User: The target is the addiction module toxin RelE from Actinomycetes, and the binder is a 68-residue minibinder.

Target sequence: MRTGPSSDDAHEVVYFRRHSDDDPQQISPGRAFLRDVCPLKVRSTMRSVLAAVAAAPPKRFAGGGYWEAMKGDMASWYEVRVDGPRRHHYRLFCLLDYAAEGVEKPLLVVVTGLDKPFRTVLSDGDYQAVRDLGEEYRKRNPRSTQ

Starting binder: MEKAKKFVKLMTPEQKRKHVKNRMDIIIEYLEDAGGNPKAYTEDFWRAIERNVDSIKYLLKSLKEDAQ

Here is the predicted structure of the unmutated complex.
Amino acid sequence: MRTGPSSDDAHEVVYFRRHSDDDPQQISPGRAFLRDVCPLKVRSTMRSVLAAVAAAPPKRFAGGGYWEAMKGDMASWYEVRVDGPRRHHYRLFCLLDYAAEGVEKPLLVVVTGLDKPFRTVLSDGDYQAVRDLGEEYRKRNPRSTQ
Amino acid sequence: MEKAKKFVKLMTPEQKRKHVKNRMDIIIEYLEDAGGNPKAYTEDFWRAIERNVDSIKYLLKSLKEDAQ
Repeated sequence: MRTGPSSDDAHEVVYFRRHSDDDPQQISPGRAFLRDVCPLKVRSTMRSVLAAVAAAPPKRFAGGGYWEAMKGDMASWYEVRVDGPRRHHYRLFCLLDYAAEGVEKPLLVVVTGLDKPFRTVLSDGDYQAVRDLGEEYRKRNPRSTQ
Repeated sequence: MEKAKKFVKLMTPEQKRKHVKNRMDIIIEYLEDAGGNPKAYTEDFWRAIERNVDSIKYLLKSLKEDAQ
């Protein structure tokens, strides 16, 4: 029988913080996105979705439009999808982490966010940048969070 | 509101009640952050409050339907 955090447990929402070896300012990209890019309406919806999904738990709650499992090269990623003013889509990119040292609950990790105009797609380069930040997160344990 | 309605349909009544509380907590936080600062009461601020209130109204309607 398996021990440790399970995908059926309530998750804790945490925000990735870049390690000082990678970024001397140790920016938390997801926090910066919510604070500096998202209109307050979008920010509040993002936060409420994360709270609900973490408790649900996240794998069982996907498919409602606000919280979706990603596919293809982004398999294992999840995103929060919220529309906002000025015809922009807002996206948070998240990972589920069952292997973090020193924590009791599985983690819902907010890695970064991006916005884009309606009727556009994010580039392969945008997705690669998201995955690169995910690799920064995964290469250290205990995890770098804020 | 199409995503919001789909999201609520995935919830149990207990999850809906917790979500109402979460939305209320965000409203309180935004009001406290704005405080007595007139410059904080922007159109973006009021749209955010209004959005959360609308979500609470929809959640409560859904909870009322669950009880029938």

Where do they meet?

Reply: All structures and outcomes here are model predictions, not experimental measurements. The binder's first helix covers a hydrophobic patch formed by target Val49, Ala52, Val53, Phe61 and Tyr66. Its second helix runs along target Ser44, Arg47 and Ser48, and its third meets target Pro39, Leu40 and Lys41. Each variant mutates the binder and is compared with the working design, the best one so far.

User: What does phenylalanine 7 to isoleucine do?

Reply: It gives a far poorer predicted binder. Phe7, on the first helix, touches all five residues of the target's hydrophobic patch. With isoleucine the model cannot place the binder reliably, which suggests that a short, branched chain cannot replace the broad ring.

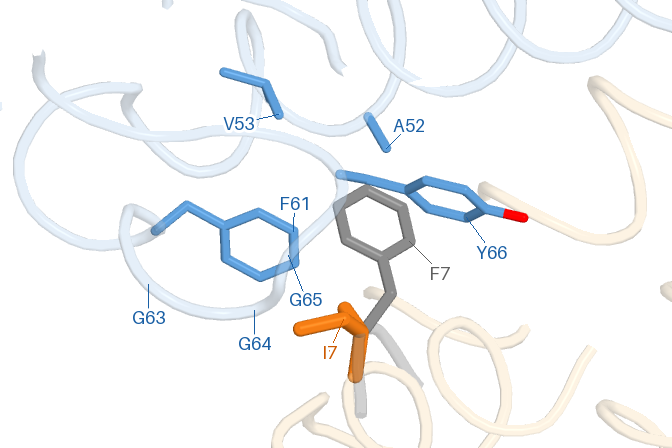
Phenylalanine 7 to isoleucine, overlaid on the earlier pose near target Phe61 and Tyr66, with the old side chain gray, the new one orange and target residues blue. Here and below, any dashes link polar atoms that lie close in one sampled model; the text counts only contacts that most of the models share.

User: And phenylalanine 7 to methionine?

Reply: The calculation strongly disfavors it, and again no dependable pose emerges. Methionine is flexible and nonpolar, so hydrophobicity alone appears insufficient here.

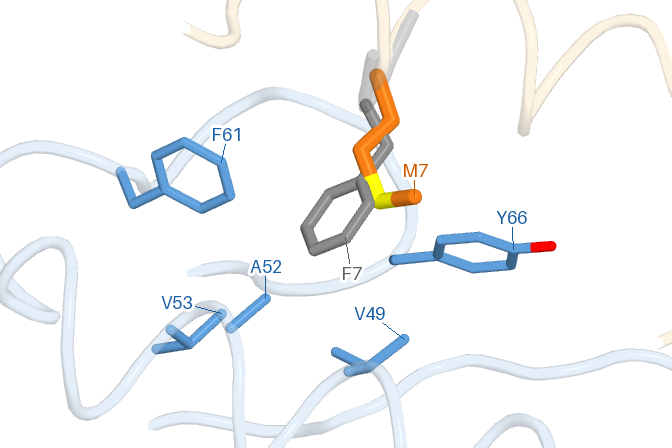
Phenylalanine 7 to methionine, overlaid on the earlier pose near target Val49, Phe61 and Tyr66.

User: What about isoleucine 26 to histidine?

Reply: This variant comes out far behind in the prediction. Ile26, on the second helix, rests against target Ser44 and Ser48. Histidine leaves the binder's placement uncertain, perhaps because its polar ring fits poorly between the helices.

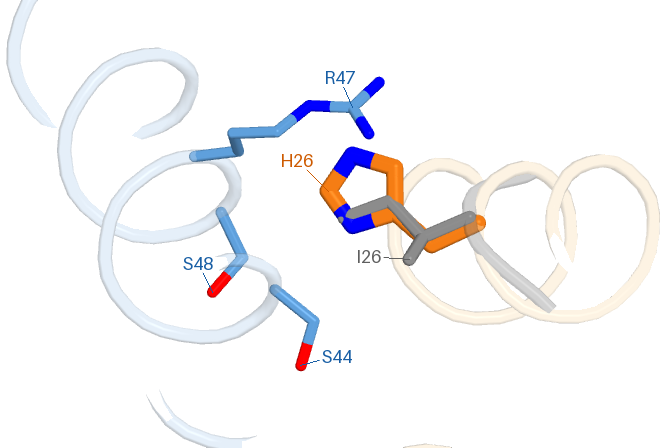
Isoleucine 26 to histidine, overlaid on the earlier pose near target Ser44, Arg47 and Ser48.

User: How does glutamine 15 to glutamate fare?

Reply: It is a better predicted binder and becomes the working design. Gln15, on the second helix, only grazes target Ala56 and Phe61. Glutamate forms a salt bridge with target Arg60 and lies against Phe61, so adding negative charge at nearly the same size probably helps. Hydrogen bonds also appear from binder Leu10's backbone to target Arg60, and from binder Asn22 to target Ser48.

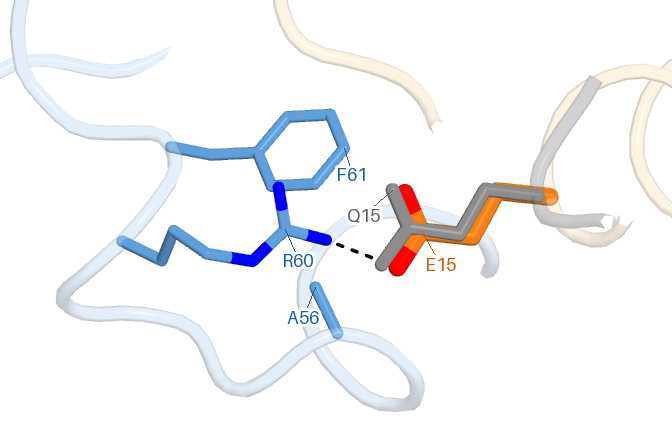
Glutamine 15 to glutamate, with target Ala56, Arg60 and Phe61.

User: What happens with aspartate 44 to proline?

Reply: The calculation disfavors it. In the working design, this third-helix aspartate only brushes target Leu40, as does its replacement. Binder Asn22 loses its hydrogen bond to target Ser48, but the local contacts do not explain the result.

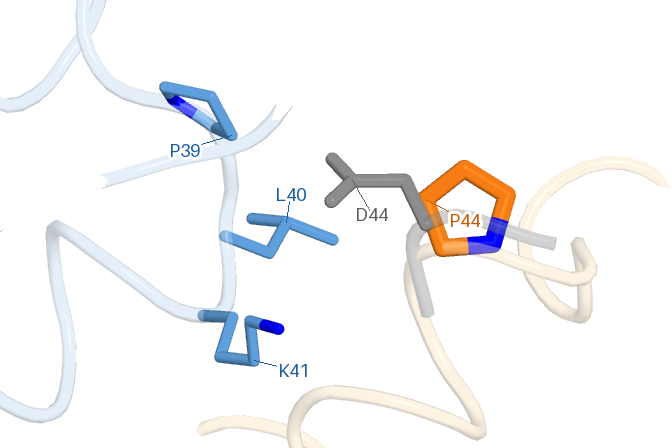
Aspartate 44 to proline, with target Pro39, Leu40 and Lys41.

User: And glutamate 29 to aspartate?

Reply: By the model, it is much less likely to bind. Either acid forms a salt bridge from the second helix to target Arg47, but the variant loses the hydrogen bond between binder Asn22 and target Ser48. Aspartate is one carbon shorter, so keeping the bridge may pull the helix out of position.

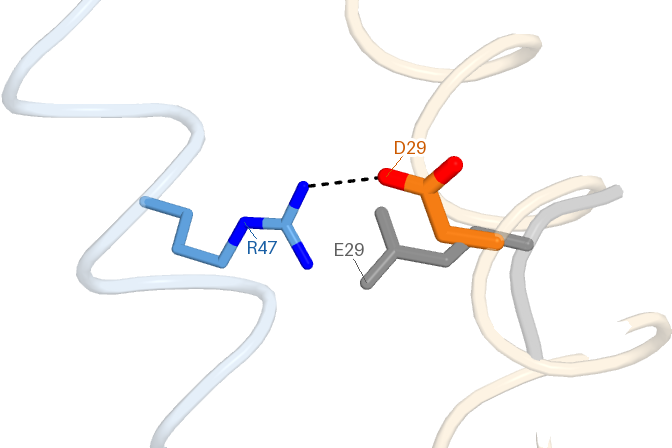
Glutamate 29 to aspartate, with target Arg47.

User: What about tyrosine 30 to tryptophan?

Reply: It falls far behind in the prediction. Tyr30, on the second helix, sits against target Leu40 and Ser44 and hydrogen-bonds to the backbone of that leucine. Tryptophan yields no reliable pose, possibly because its double ring is too bulky to sit there.

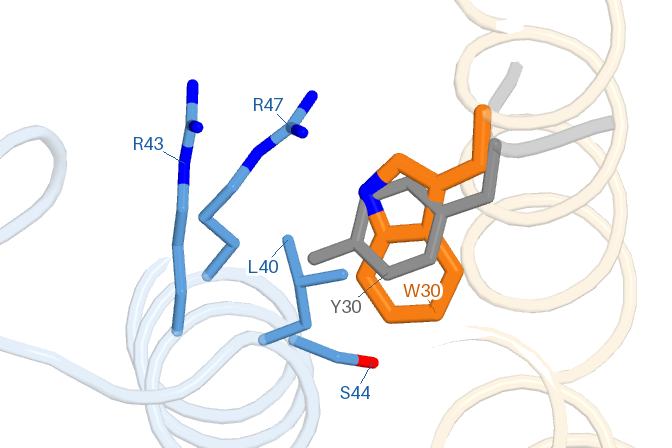
Tyrosine 30 to tryptophan, with target Leu40, Arg43 and Ser44.

User: How about isoleucine 26 to valine?

Reply: The result is a far poorer predicted binder. In the working design Ile26 presses against target Ser44 and Arg47, whereas valine scarcely reaches target Ser44 and Ser48. Binder Glu15 also loses contact with target Phe61. Removing one carbon seems to leave the interface underfilled.

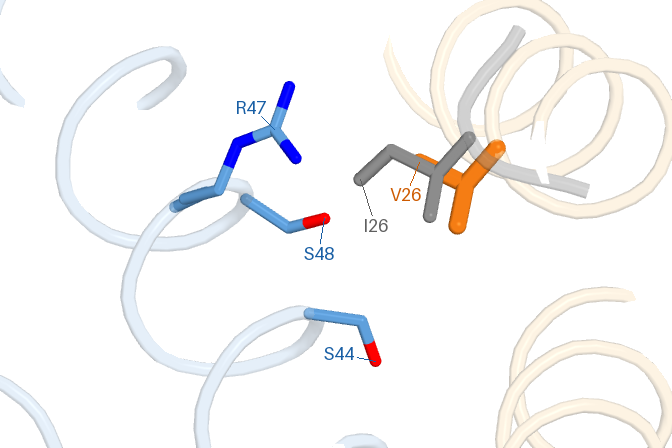
Isoleucine 26 to valine, with target Ser44, Arg47 and Ser48.

User: What does tyrosine 30 to methionine do?

Reply: It is heavily disfavored by the calculation. Methionine only skims target Ser44 and gives up both the packing and the hydrogen bond at target Leu40. Binder His19 gains contact with target Ala52, but binder Glu15, Asn22 and Arg51 lose interactions with target Phe61, Ser48 and Tyr66, respectively. Letting go of Leu40 may loosen the wider interface.

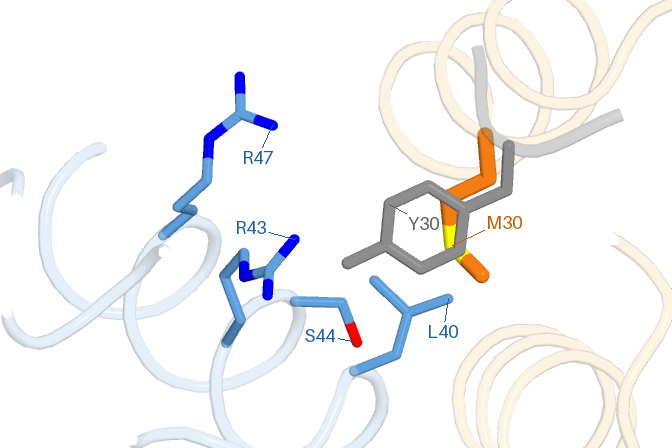
Tyrosine 30 to methionine, with target Leu40, Arg43 and Ser44.

User: What about arginine 23 to lysine together with aspartate 44 to threonine?

Reply: The model rates this variant much less likely to bind. Beforehand, Arg23 on the binder's second helix leans on target Ser48, and binder Asp44 grazes target Leu40. Afterward there is no trustworthy pose, and neither mutation can be blamed alone.

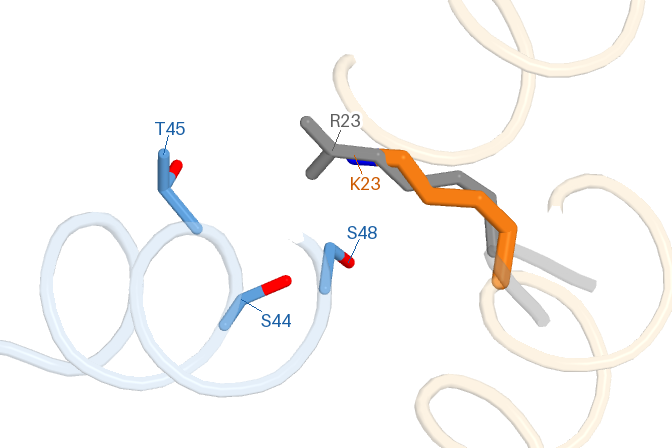
Arginine 23 to lysine, with target Ser44, Thr45 and Ser48.

User: And alanine 4 to leucine with arginine 47 to aspartate?

Reply: This pair comes out ahead in the prediction, and both mutations join the working design. On the first helix, leucine keeps alanine's contact with target Tyr66 while offering more nonpolar surface. On the third, binder Arg47 hardly touches target Lys41, which shares its charge, whereas aspartate rests against that lysine and forms a salt bridge. Either change could account for the gain.

Elsewhere, binder Lys3 and Asn22 gain packing against target Arg81 and Ser48, respectively. Binder Glu15 leaves target Phe61, and binder Arg51 loses its hydrogen bond to target Tyr66.

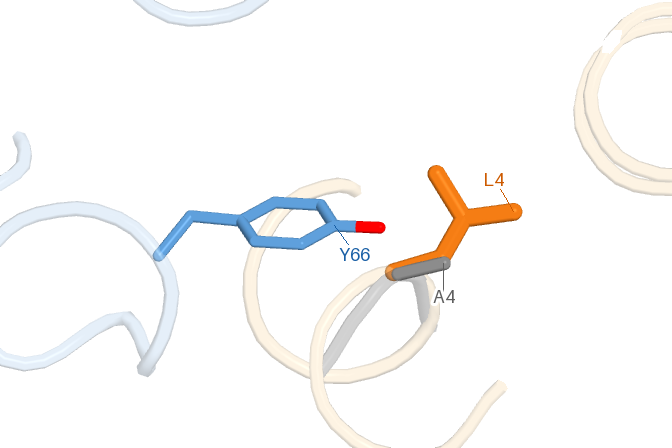
Alanine 4 to leucine, with target Tyr66.

User: How does arginine 23 to tryptophan fare alongside isoleucine 26 to leucine?

Reply: Together they make a much poorer predicted binder, despite added contacts. Tryptophan keeps arginine's contact with target Ser48, hydrogen-bonds to it and reaches target Thr45. Leucine touches target Ser48 as well as Ser44 and Arg47. However, binder Tyr30 loses its hydrogen bond to target Leu40, and binder Lys3 and Arg51 approach like charges on target Arg91 and Lys41, respectively. The pair may shift the binder unfavorably, though their effects cannot be separated.

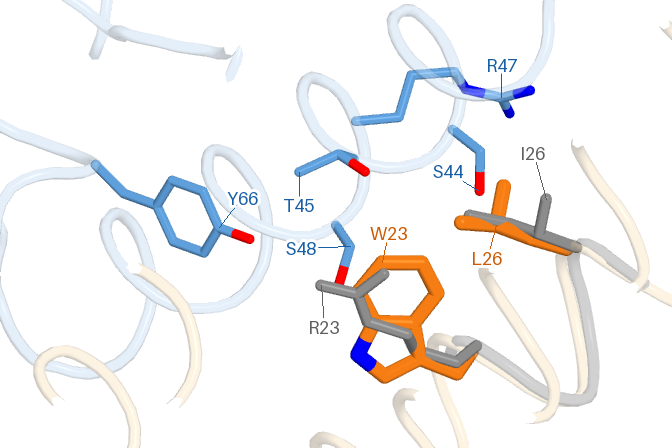
Arginine 23 to tryptophan and isoleucine 26 to leucine, with target Ser44, Thr45, Arg47 and Ser48.

User: What about leucine 4 to phenylalanine?

Reply: The calculation disfavors it by a wide margin. Both side chains lie against target Tyr66. Binder Lys3 loses target Arg81, while binder Phe45 gains contact with target Leu40 and binder Tyr30 gains a hydrogen bond to target Ser44's backbone. The ring may be too large, but the contacts do not explain so big a drop.

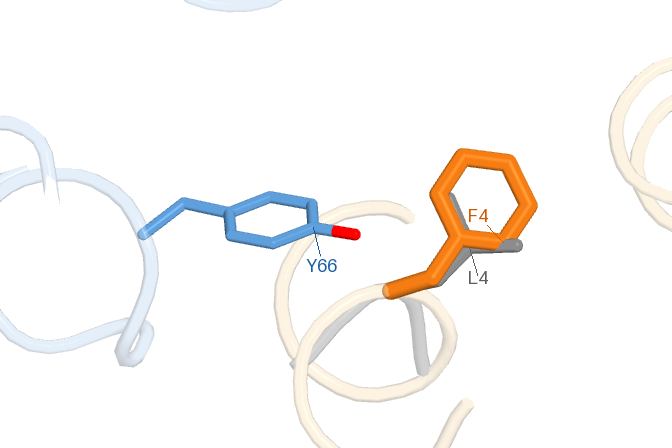
Leucine 4 to phenylalanine, with target Tyr66.

User: And isoleucine 26 to tyrosine?

Reply: It comes out behind in the prediction. Tyrosine keeps contact with target Arg47 but trades target Ser44 for Ser48. Binder Tyr30's hydrogen bond moves from target Leu40 to Ser44, and target Lys41 loses its salt bridge with binder Asp47 while nearing the like charge of binder Arg51. The larger side chain plausibly displaces its neighbors.

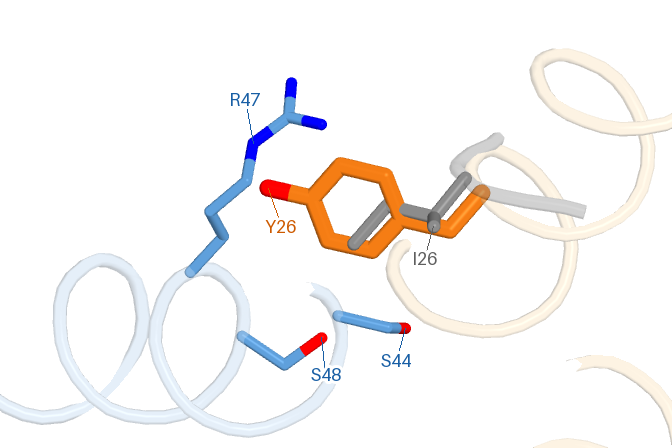
Isoleucine 26 to tyrosine, with target Ser44, Arg47 and Ser48.

User: What does arginine 51 to serine do?

Reply: The calculation favors it, so it is carried into the working design. Both residues touch target Lys41 from the third helix, and no other contacts change. One possible reason is that serine removes a bulky positive group beside a positive lysine.

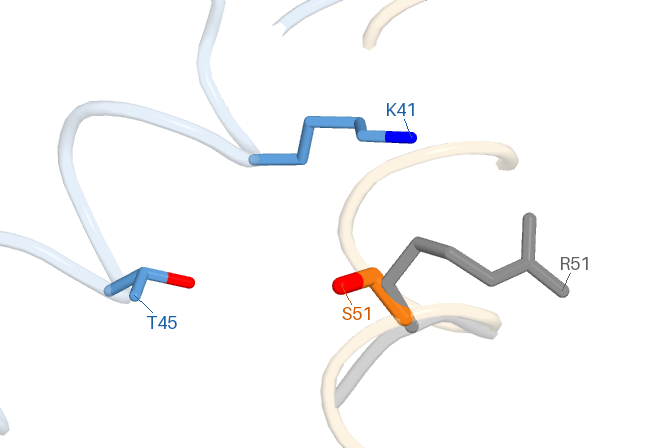
Arginine 51 to serine, with target Lys41 and Thr45.

User: How about tyrosine 30 to leucine with aspartate 33 to lysine?

Reply: It comes out about level in the prediction, and the working design stays unchanged. Leucine keeps contact with target Leu40 but loses tyrosine's hydrogen bond and its contact with target Ser44. Neither residue at binder position 33 touches the target consistently. Binder Arg23 gains a hydrogen bond to target Ser48, and binder Ile26 shifts from target Arg47 to Ser48. Packing against Leu40 may matter more than the hydrogen bond, although the second mutation could mask a cost.

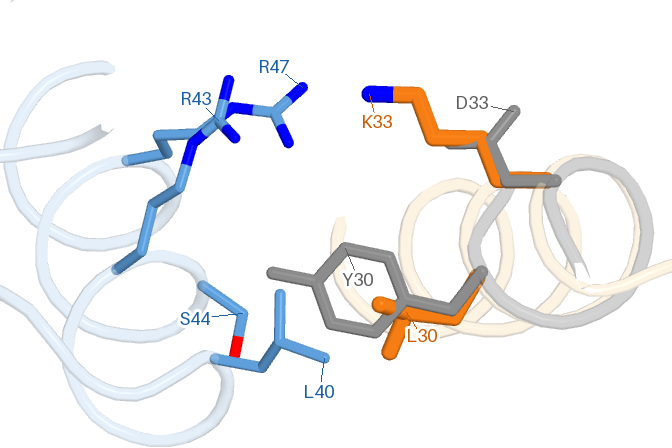
Tyrosine 30 to leucine and aspartate 33 to lysine, with target Leu40, Arg43 and Ser44.

User: Which design is best overall?

Reply: It combines glutamine 15 to glutamate, alanine 4 to leucine, arginine 47 to aspartate and arginine 51 to serine. It is a far better predicted binder than the start, with a confidently modeled interface.

Final binder: MEKLKKFVKLMTPEEKRKHVKNRMDIIIEYLEDAGGNPKAYTEDFWDAIESNVDSIKYLLKSLKEDAQ

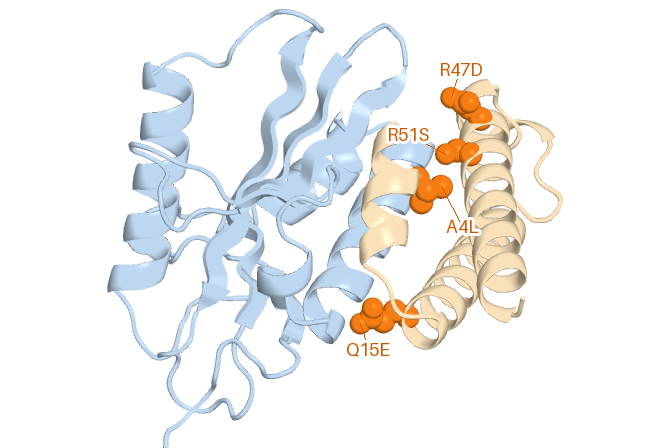
The final complex, with the target pale blue, the binder pale orange and side chains that differ from the start as orange spheres.

User: What does this target want from a binder?

Reply: The predictions favor closely fitted hydrophobic side chains on the binder: aromatic Phe7 in the target's hydrophobic patch, medium-sized Leu4 on target Tyr66, and Ile26 against target Ser44 and Arg47. Binder position 30 appears to need contact with target Leu40, which tyrosine supplies, as does leucine in a paired variant.

They also favor acids facing the target's positive charges, with binder Glu15 at target Arg60, binder Glu29 at target Arg47, and binder Asp47 at target Lys41, though Asp47 is only introduced together with Leu4. Beside that lysine, small, neutral Ser51 on the binder is preferred to arginine.

The calculations argue against isoleucine or methionine at binder position 7, phenylalanine at 4, histidine, valine or tyrosine at 26, aspartate at 29, tryptophan or methionine at 30, and proline at 44. Even shortening a side chain by one carbon, at 26 or 29, carries a large predicted cost.